Tuning a minibinder against the heme carrier protein HutX

The target was HutX, a cytosolic heme utilization carrier protein from Chrysiogenaceae, possibly represented here by a single domain: MTSVPETLQDEIRAIVEKNPSIMLSQLAREHGLEEGQIMPLLSPDMAVAVPADHFMDLWKEISQWKRITFIVVNEGMVVEVKGTLPQGSSGHGMFNLHEADNPLGGHIFIGKLGSIWLLSKPHFGVESHSVHFFTRENKPMFAVYVGRDPETRQLLEEVKNHFLTLKAKYGDHS

The starting design was this minibinder of 76 residues: GFDDEQERLFAEASGDAELAREFREAFKGVEDPDSADALLEFAVQQGIVRSGKGDFSAINVAALNRLQALMSRHFN

Co-folded model of the target and the binder:
């Protein structure tokens, strides 16, 4: 894996500073990078890394959130599920999502997981907080967004506060 | 939502009125900025650059910027 040249790093940082709502996938594509390579270039206020081997601990915490949006964007689709993040169990490199009465099910191949990022970055100028999961090749796997009230569309304060607590916890890590 | 003026402005920026109509239909009822961002990410991946005559990458950037500005007005 070739590291990102320092001049390109500075260019990307400047672009994001001028437009915090910029779509990170587009920024990566325009510069020949994978989206996961952008995450470390963001300011500590925007993005905080969680060690990949903390996946189980992190999942246990975020599965307590009252409301989230789970989103996958791939070559052929966007899939989103609004609700709660199901609990799961691990075995043999897989994390299996199985919770009665939760419409979100599936299997996550943890062996492919390379990095996890806690991201505070506006979407269309609106405050947003999310947990992003990337492959070892820095490609996006999925994201879990701090939920919003269906009527007011405001971030749920309890969930946002827990997210920010996680950012502080992992942000003190160097 | 995406209204008549927003569709017209996006059609002008993209040079593609059918694309603008398709985007309006796709964004119909999308009220969550996070969901809207993901849909736009997907749309960019599917190529706002659709012309077989040439690469609309510069036009796509202008169209994308215009759409982001329109959506920002909508959510704020």
């Amino acid at each position: 894996m070739t590291s990102v040249p320092e001049t390109l790093q500075d260019e990307i940082r400047a672009i994001v500073e001028k437009n915090p709502s910029i779509m990170l996938s587009q920024l990566a594509r325009e510069h020949g990078l994978e989206e996961g390579q952008i995450m470390p270039l963001l300011s500590p206020d925007m993005a905080v890394a969680v060690p990949a081997d903390h996946f189980m601990d992190l999942w246990k915490e975020i599965s307590q959130w009252k409301r989230i949006t789970f989103i996958v964007v791939n070559e052929g689709m966007v899939v989103e599920v609004k609700g709660t993040l199901p609990q799961g169990s691990s075995g043999h490199g897989m994390f299996n999502l199985h919770e009665a009465d939760n419409p979100l099910g599936g299997h996550i191949f943890i062996g492919k997981l390379g990095s996890i990022w806690l991201l505070s970055k506006p979407h269309f100028g609106v405050e947003s907080h999310s947990v992003h999961f990337f492959t070892r090749e820095n490609k996006p796997m999925f994201a879990v967004y701090v939920g919003r009230d269906p009527e007011t569309r405001q971030l749920l304060e309890e969930v946002k506060n827990h997210f920010l607590t996680l950012k502080a916890k992992y942000g003190d890590h160097s | 939502g995406f209204d008549d003026e927003q569709e017209r402005l996006f059609a002008e920026a993209s040079g593609d009125a059918e694309l603008a109509r398709e985007f309006r239909e796709a964004f119909k009822g999308v009220e969550d900025p996070d969901s809207a961002d993901a849909l736009l990410e997907f749309a960019v991946q599917q190529g706002i650059v659709r012309s077989g005559k040439g690469d609309f990458s510069a036009i796509n950037v202008a169209a994308l910027n215009r759409l982001q500005a329109l959506m920002s007005r909508h959510f704020n």

The site on HutX included a strand surface carrying I71, V73, M77, V78, E80 and K82, with a turn at E75 and G76. It also took in the loop from H123 to V126, the arginines R148 and R153, and a mostly helical stretch bearing M23, S25, Q26, R29, E30 and E35.

The binder met this site mainly through helix 3, which contributed residues from P33 to Q46, while its helix 4 lay against target M23, Q26 and F124. All structures and binding effects described here were computed with a model, and none was measured. Each trial started from the working design, meaning the best sequence up to that point.

1. With F42L, S57D and M71I together, predicted binding stayed about level with the starting design. Binder F42 in helix 3 had rested on target V73, G76, M77 and V78, and the smaller leucine kept all but V73, while binder A38 picked up target V78. The new loop aspartate at 57 only grazed target R29, and isoleucine at 71 met target F124 as methionine had. Both hydrophobic swaps preserved most of the packing, which may explain the flat result. The starting sequence remained the working design.

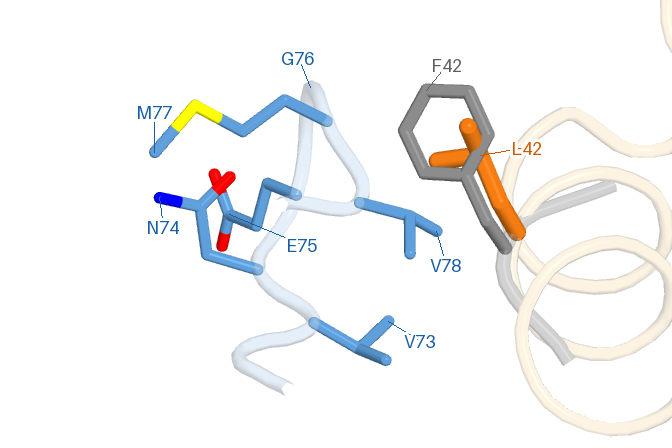
Binder F42L beside target V73, G76, M77 and V78, with the old side chain in gray, the new one in orange and target residues in blue. Only one of the repeated predictions is pictured each time, with dashes for its possible hydrogen bonds; the discussion ignores those that don't recur across predictions.

2. After E41L, the binder was predicted to bind tighter. The glutamate in helix 3 had lain against target S25 and V73, close to the like charge of target E35. Leucine kept the first two contacts and added target M23, which binder V44 gave up, and binder F56 settled against target Q26 and R29. Relief of charge repulsion was a likely reason for the gain, perhaps helped by nonpolar packing. E41L was carried forward.

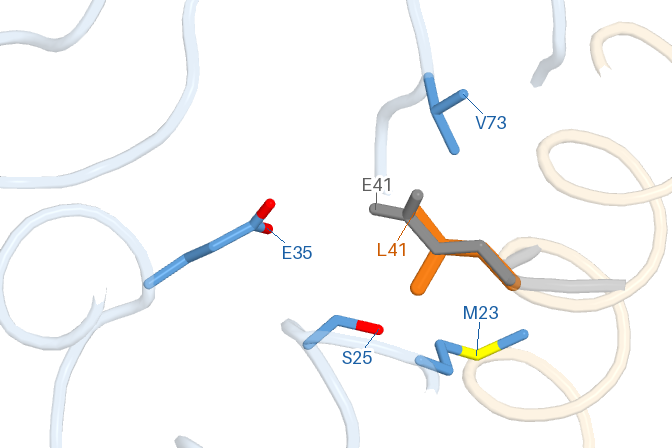
Binder E41L with target M23, S25, E35 and V73.

3. When E31Y, A38G and M71Q were introduced, the modelled complex was far weaker. In the working design, binder E31 in the loop had touched target R153, A38 in helix 3 had sat on target I71, and M71 in helix 4 had leaned on target F124. The variant could not be placed reliably, so there were no new contacts to interpret. Glycine may have loosened the helix, and glutamine may have suited an aromatic neighbour poorly, but no single mutation could be blamed. All three were dropped.

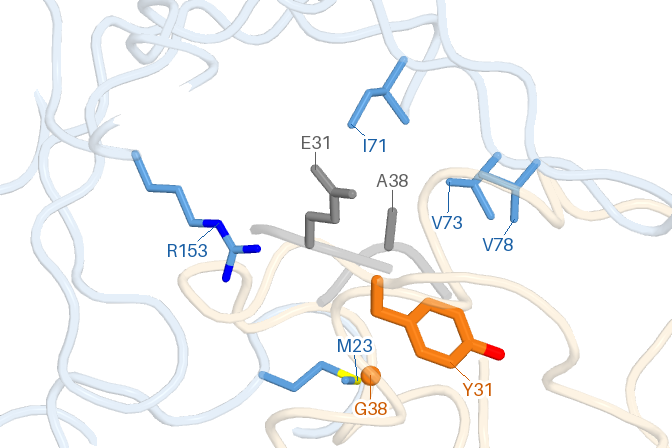
Binder A38G and E31Y, laid onto the earlier design's pose, with target M23, I71, V73, V78 and R153.

4. Once D37N was in the sequence, predicted affinity was higher. This helix 3 position lay against target H123 and F124 both before and after. Elsewhere, binder L41 lost target M23 and binder Q68 lost target F124, so the contacts did not explain the gain. Asparagine is nearly the shape of aspartate but neutral, which suggested that a negative charge had been costly when pressed against these rings and partly shielded from water. D37N joined E41L in the working design.

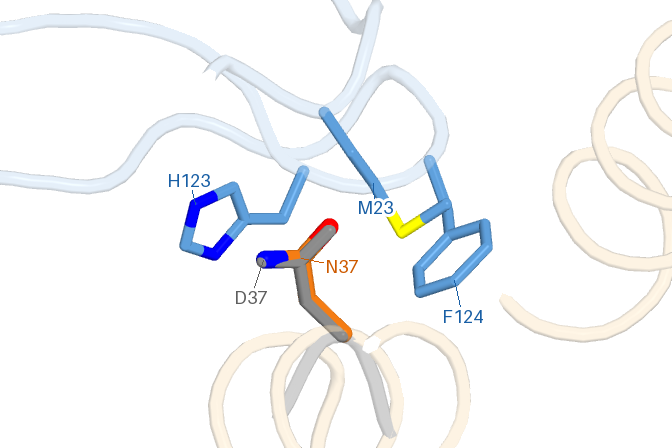
Binder D37N with target M23, H123 and F124.

5. On making A17E, L41Q and F56M, computed binding went down sharply. Binder position 17, in helix 2, had no lasting contact with HutX in either form. Glutamine at 41 kept target S25 but exchanged V73 for M23. The binder's loop residue F56 had spread across target Q26, R29 and E30, whereas methionine made only a backbone hydrogen bond to R29.

Binder P33 also lost target H123, and binder V61 lost target E30. New contacts from binder N37 to target H123 and from binder V44 and Q45 to target S25 evidently did not compensate. Losing the broad aromatic ring was a plausible cause, though this trial could not separate the mutations. None was kept.

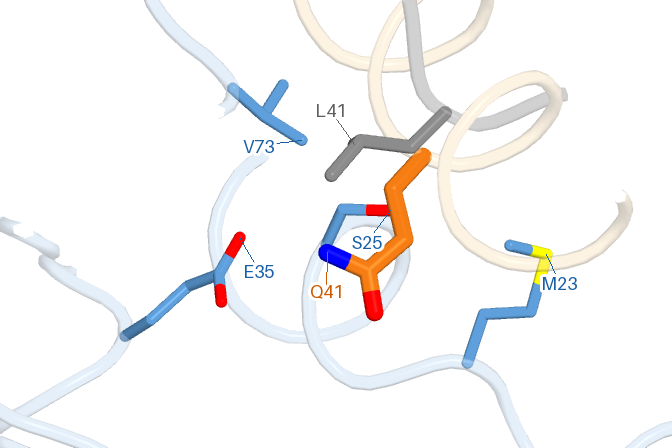
Binder L41Q with target M23, S25, E35 and V73.

6. A17E alone left predicted binding about flat against the working design. Neither alanine nor glutamate engaged the target from helix 2. Elsewhere, binder D32 gained a salt bridge to target R148, and binder P33 slipped off target H123. This suggested that the previous loss had come from L41Q, F56M or the combination, and the working design stayed as it was.

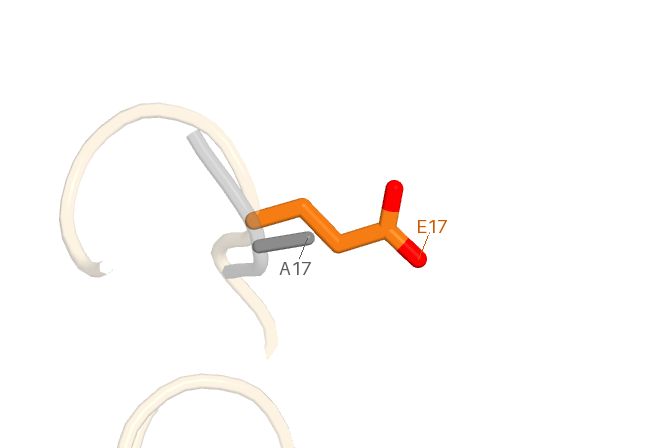
Binder A17E, with no target residue near enough to draw.

7. For Q46K, predicted binding deteriorated greatly relative to the working design. The glutamine, late in helix 3, had hydrogen bonded to the backbone of target E75, and lysine merely rested against that residue. Binder F56 and V61 both lost target E30, and binder P33 lost target H123, although binder N37 gained a hydrogen bond to that histidine and binder L41 regained target M23. A lysine next to a glutamate can look attractive on paper, but the useful partner here seemed to be the backbone, which the amide was well placed to reach. Q46 was retained.

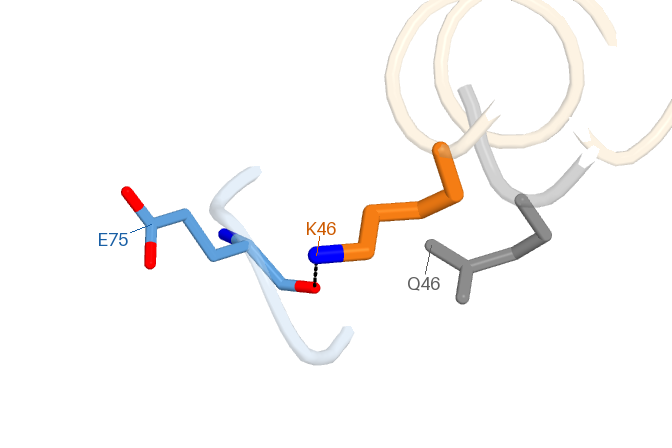
Binder Q46K with target E75.

8. After N37E, the binder was expected to bind much more loosely. Glutamate still touched target H123 and F124, and its longer chain reached target M23 as well. Binder D32 gained a salt bridge to target R148, while binder F56 lost target E30. Both acidic residues had now fared worse than asparagine at 37, supporting the inference that negative charge was unwelcome there, though the extra length could also have hurt. The working design kept N37.

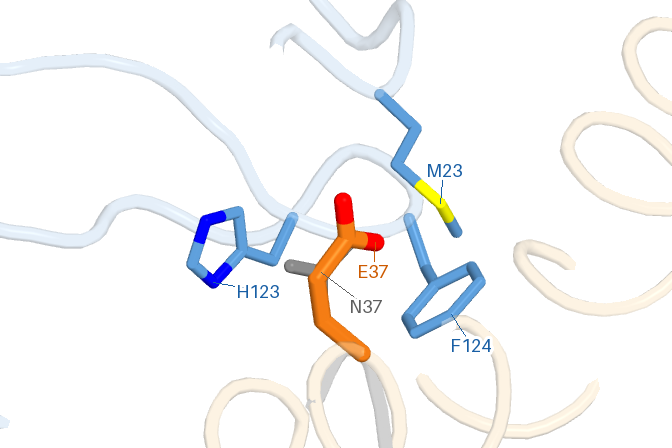
Binder N37E with target M23, H123 and F124.

9. When G47A was introduced, the modelled complex was about as tight as before. The position, near the end of helix 3, made no consistent contact with HutX as either residue. Alanine generally favours a helix more than glycine does, but any such benefit did not show in the prediction, and the mutation was left out.

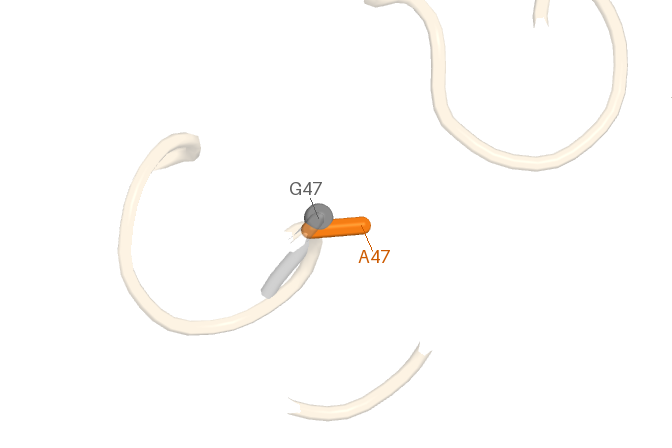
Binder G47A, with no target residue within drawing range.

10. With S35Y in the sequence, predicted affinity was essentially unchanged. The serine, early in helix 3, had hydrogen bonded to target E80 and K82. Tyrosine gave up those bonds and lay against target V78 and E80 instead. The added ring packing may have roughly repaid the lost polar contacts. S35 stayed in the working design.

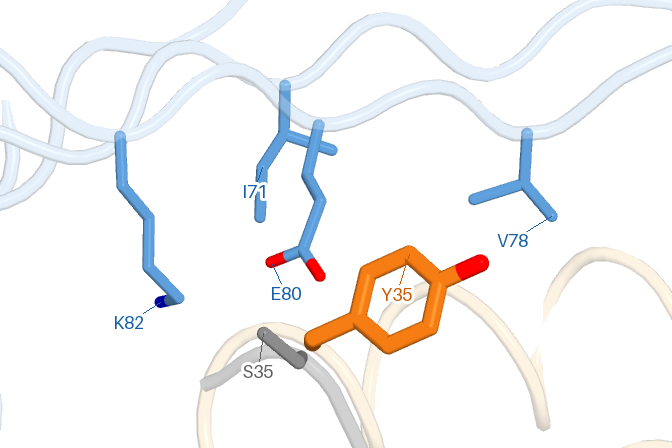
Binder S35Y with target I71, V78, E80 and K82.

11. On making G1S, A17E and L41Q, computed binding went up. Binder positions 1, at the N terminus, and 17 stayed out of steady contact with HutX, and glutamine at 41 rested on target S25 and V73 just as leucine had. Binder D34 gained packing against target H123 and binder I48 against target R29, while binder V61 lost target E30. All three mutations were carried forward, although none could be credited alone.

Glutamine, like leucine, avoided placing a negative charge near target E35, so neutrality may have mattered more than hydrophobicity at 41. This variant also differed from that of trial 5 only in having S1 and keeping F56, which made F56M the likelier source of that earlier loss.

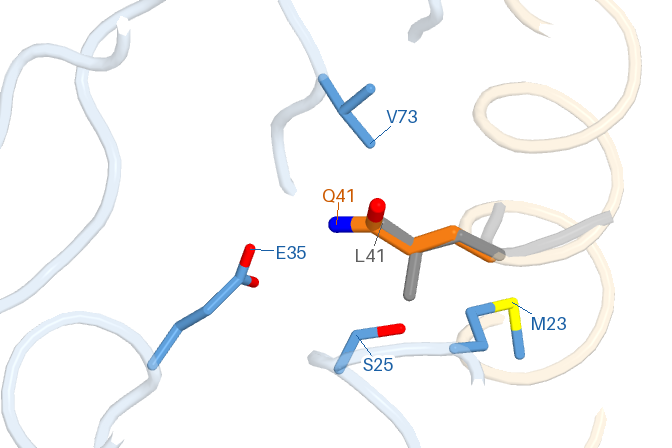
Binder L41Q among target M23, S25, E35 and V73.

12. N37E, F56M and M71I together sent predicted binding far below that of the working design. Glutamate at 37 again added target M23 to its contacts with H123 and F124. Methionine at 56 held none of the ring's contacts with target Q26, R29 and E30, while isoleucine at 71 stayed on target F124. The packing just gained by binder D34 and I48 disappeared. N37E had been damaging alone and might have sufficed here, with F56M a possible contributor. The set was discarded.

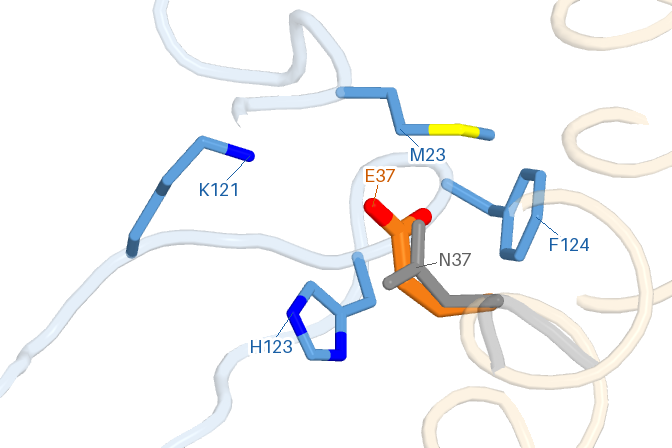
Binder N37E with target M23, K121, H123 and F124.

13. For Q6L, predicted binding persisted at about the level of the working design. This helix 1 position had no stable contact with the target as glutamine or leucine, so the added hydrophobic surface apparently found no partner on HutX. The mutation was not adopted.

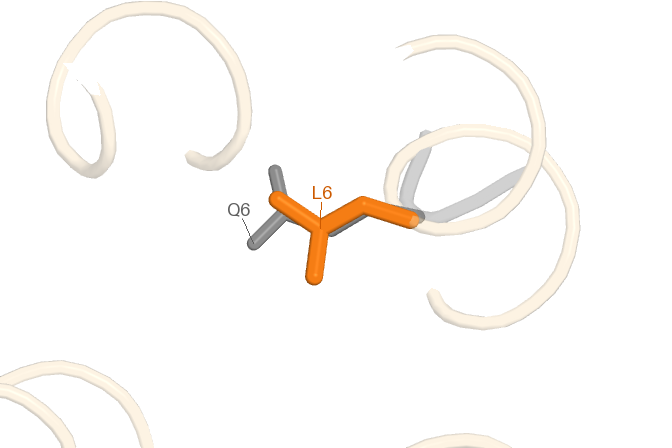
Binder Q6L, with no target residue close enough to show.

14. After D3E, the binder was predicted to bind much as before. The mutation lengthened an acidic side chain in helix 1 without changing its charge, and neither version engaged HutX. Binder V61 regained its contact with target E30, to no evident benefit. D3 was retained.

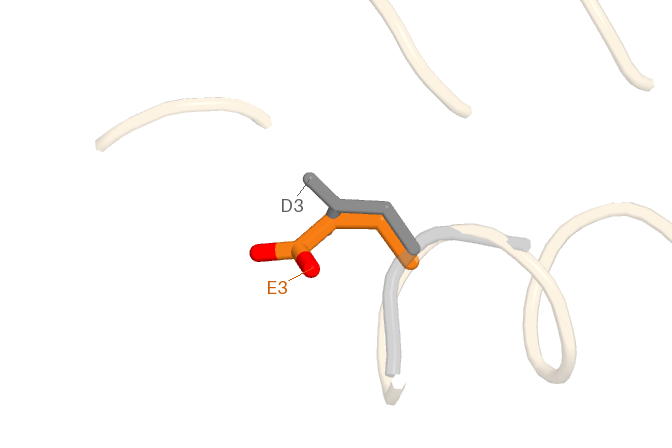
Binder D3E, with no target residue near enough to appear.

15. When N65Q was introduced, the modelled complex was about equally tight. The asparagine in helix 4 had hydrogen bonded to target Q26, and the longer glutamine made no steady contact. That bond therefore seemed to contribute little, perhaps because water could satisfy the same groups. The working design kept N65.

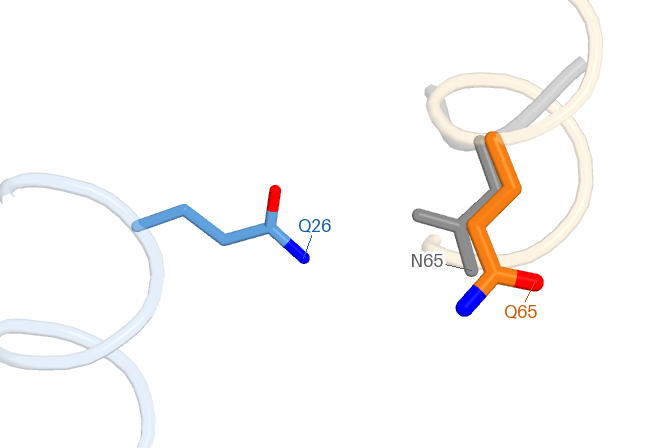
Binder N65Q with target Q26.

The best design overall came from trial 11 and carried G1S, A17E, D37N and E41Q relative to the start. It was predicted to bind far better than the starting design, and its interface was modelled with confidence.

Its sequence was: SFDDEQERLFAEASGDEELAREFREAFKGVEDPDSANALLQFAVQQGIVRSGKGDFSAINVAALNRLQALMSRHFN

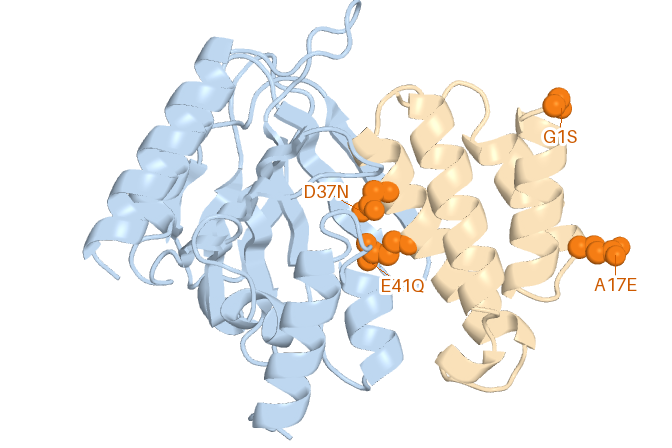
The whole final complex, with HutX in pale blue, the binder in pale orange and side chains that differ from the start as orange spheres.

Taken together, the predictions favoured a binder that held HutX through helix 3, with polar anchors at both ends. At one end, binder D32 paired with target K82, and binder D34 paired with target R148 while hydrogen bonding to H123 and S128, though neither aspartate was varied. At the other, binder Q45 and Q46 bonded to the target backbone around E75. Between them, binder A38 sat on target I71 and binder F42 covered the patch around target V78. Binder L40, M71 and F75 gave target F124 a hydrophobic surround.

Among the positions tested, the predictions favoured a neutral amide at binder 37, an uncharged side chain such as glutamine or leucine at 41, glutamine at 46 and probably an aromatic ring at 56. They tolerated tyrosine at 35 and, in combination, other hydrophobic residues at 42 and 71, while single mutations away from the interface made little difference. They argued against acidic residues at 37 or 41 and lysine at 46 and, less certainly, against methionine at 56 or any part of the E31Y, A38G and M71Q combination.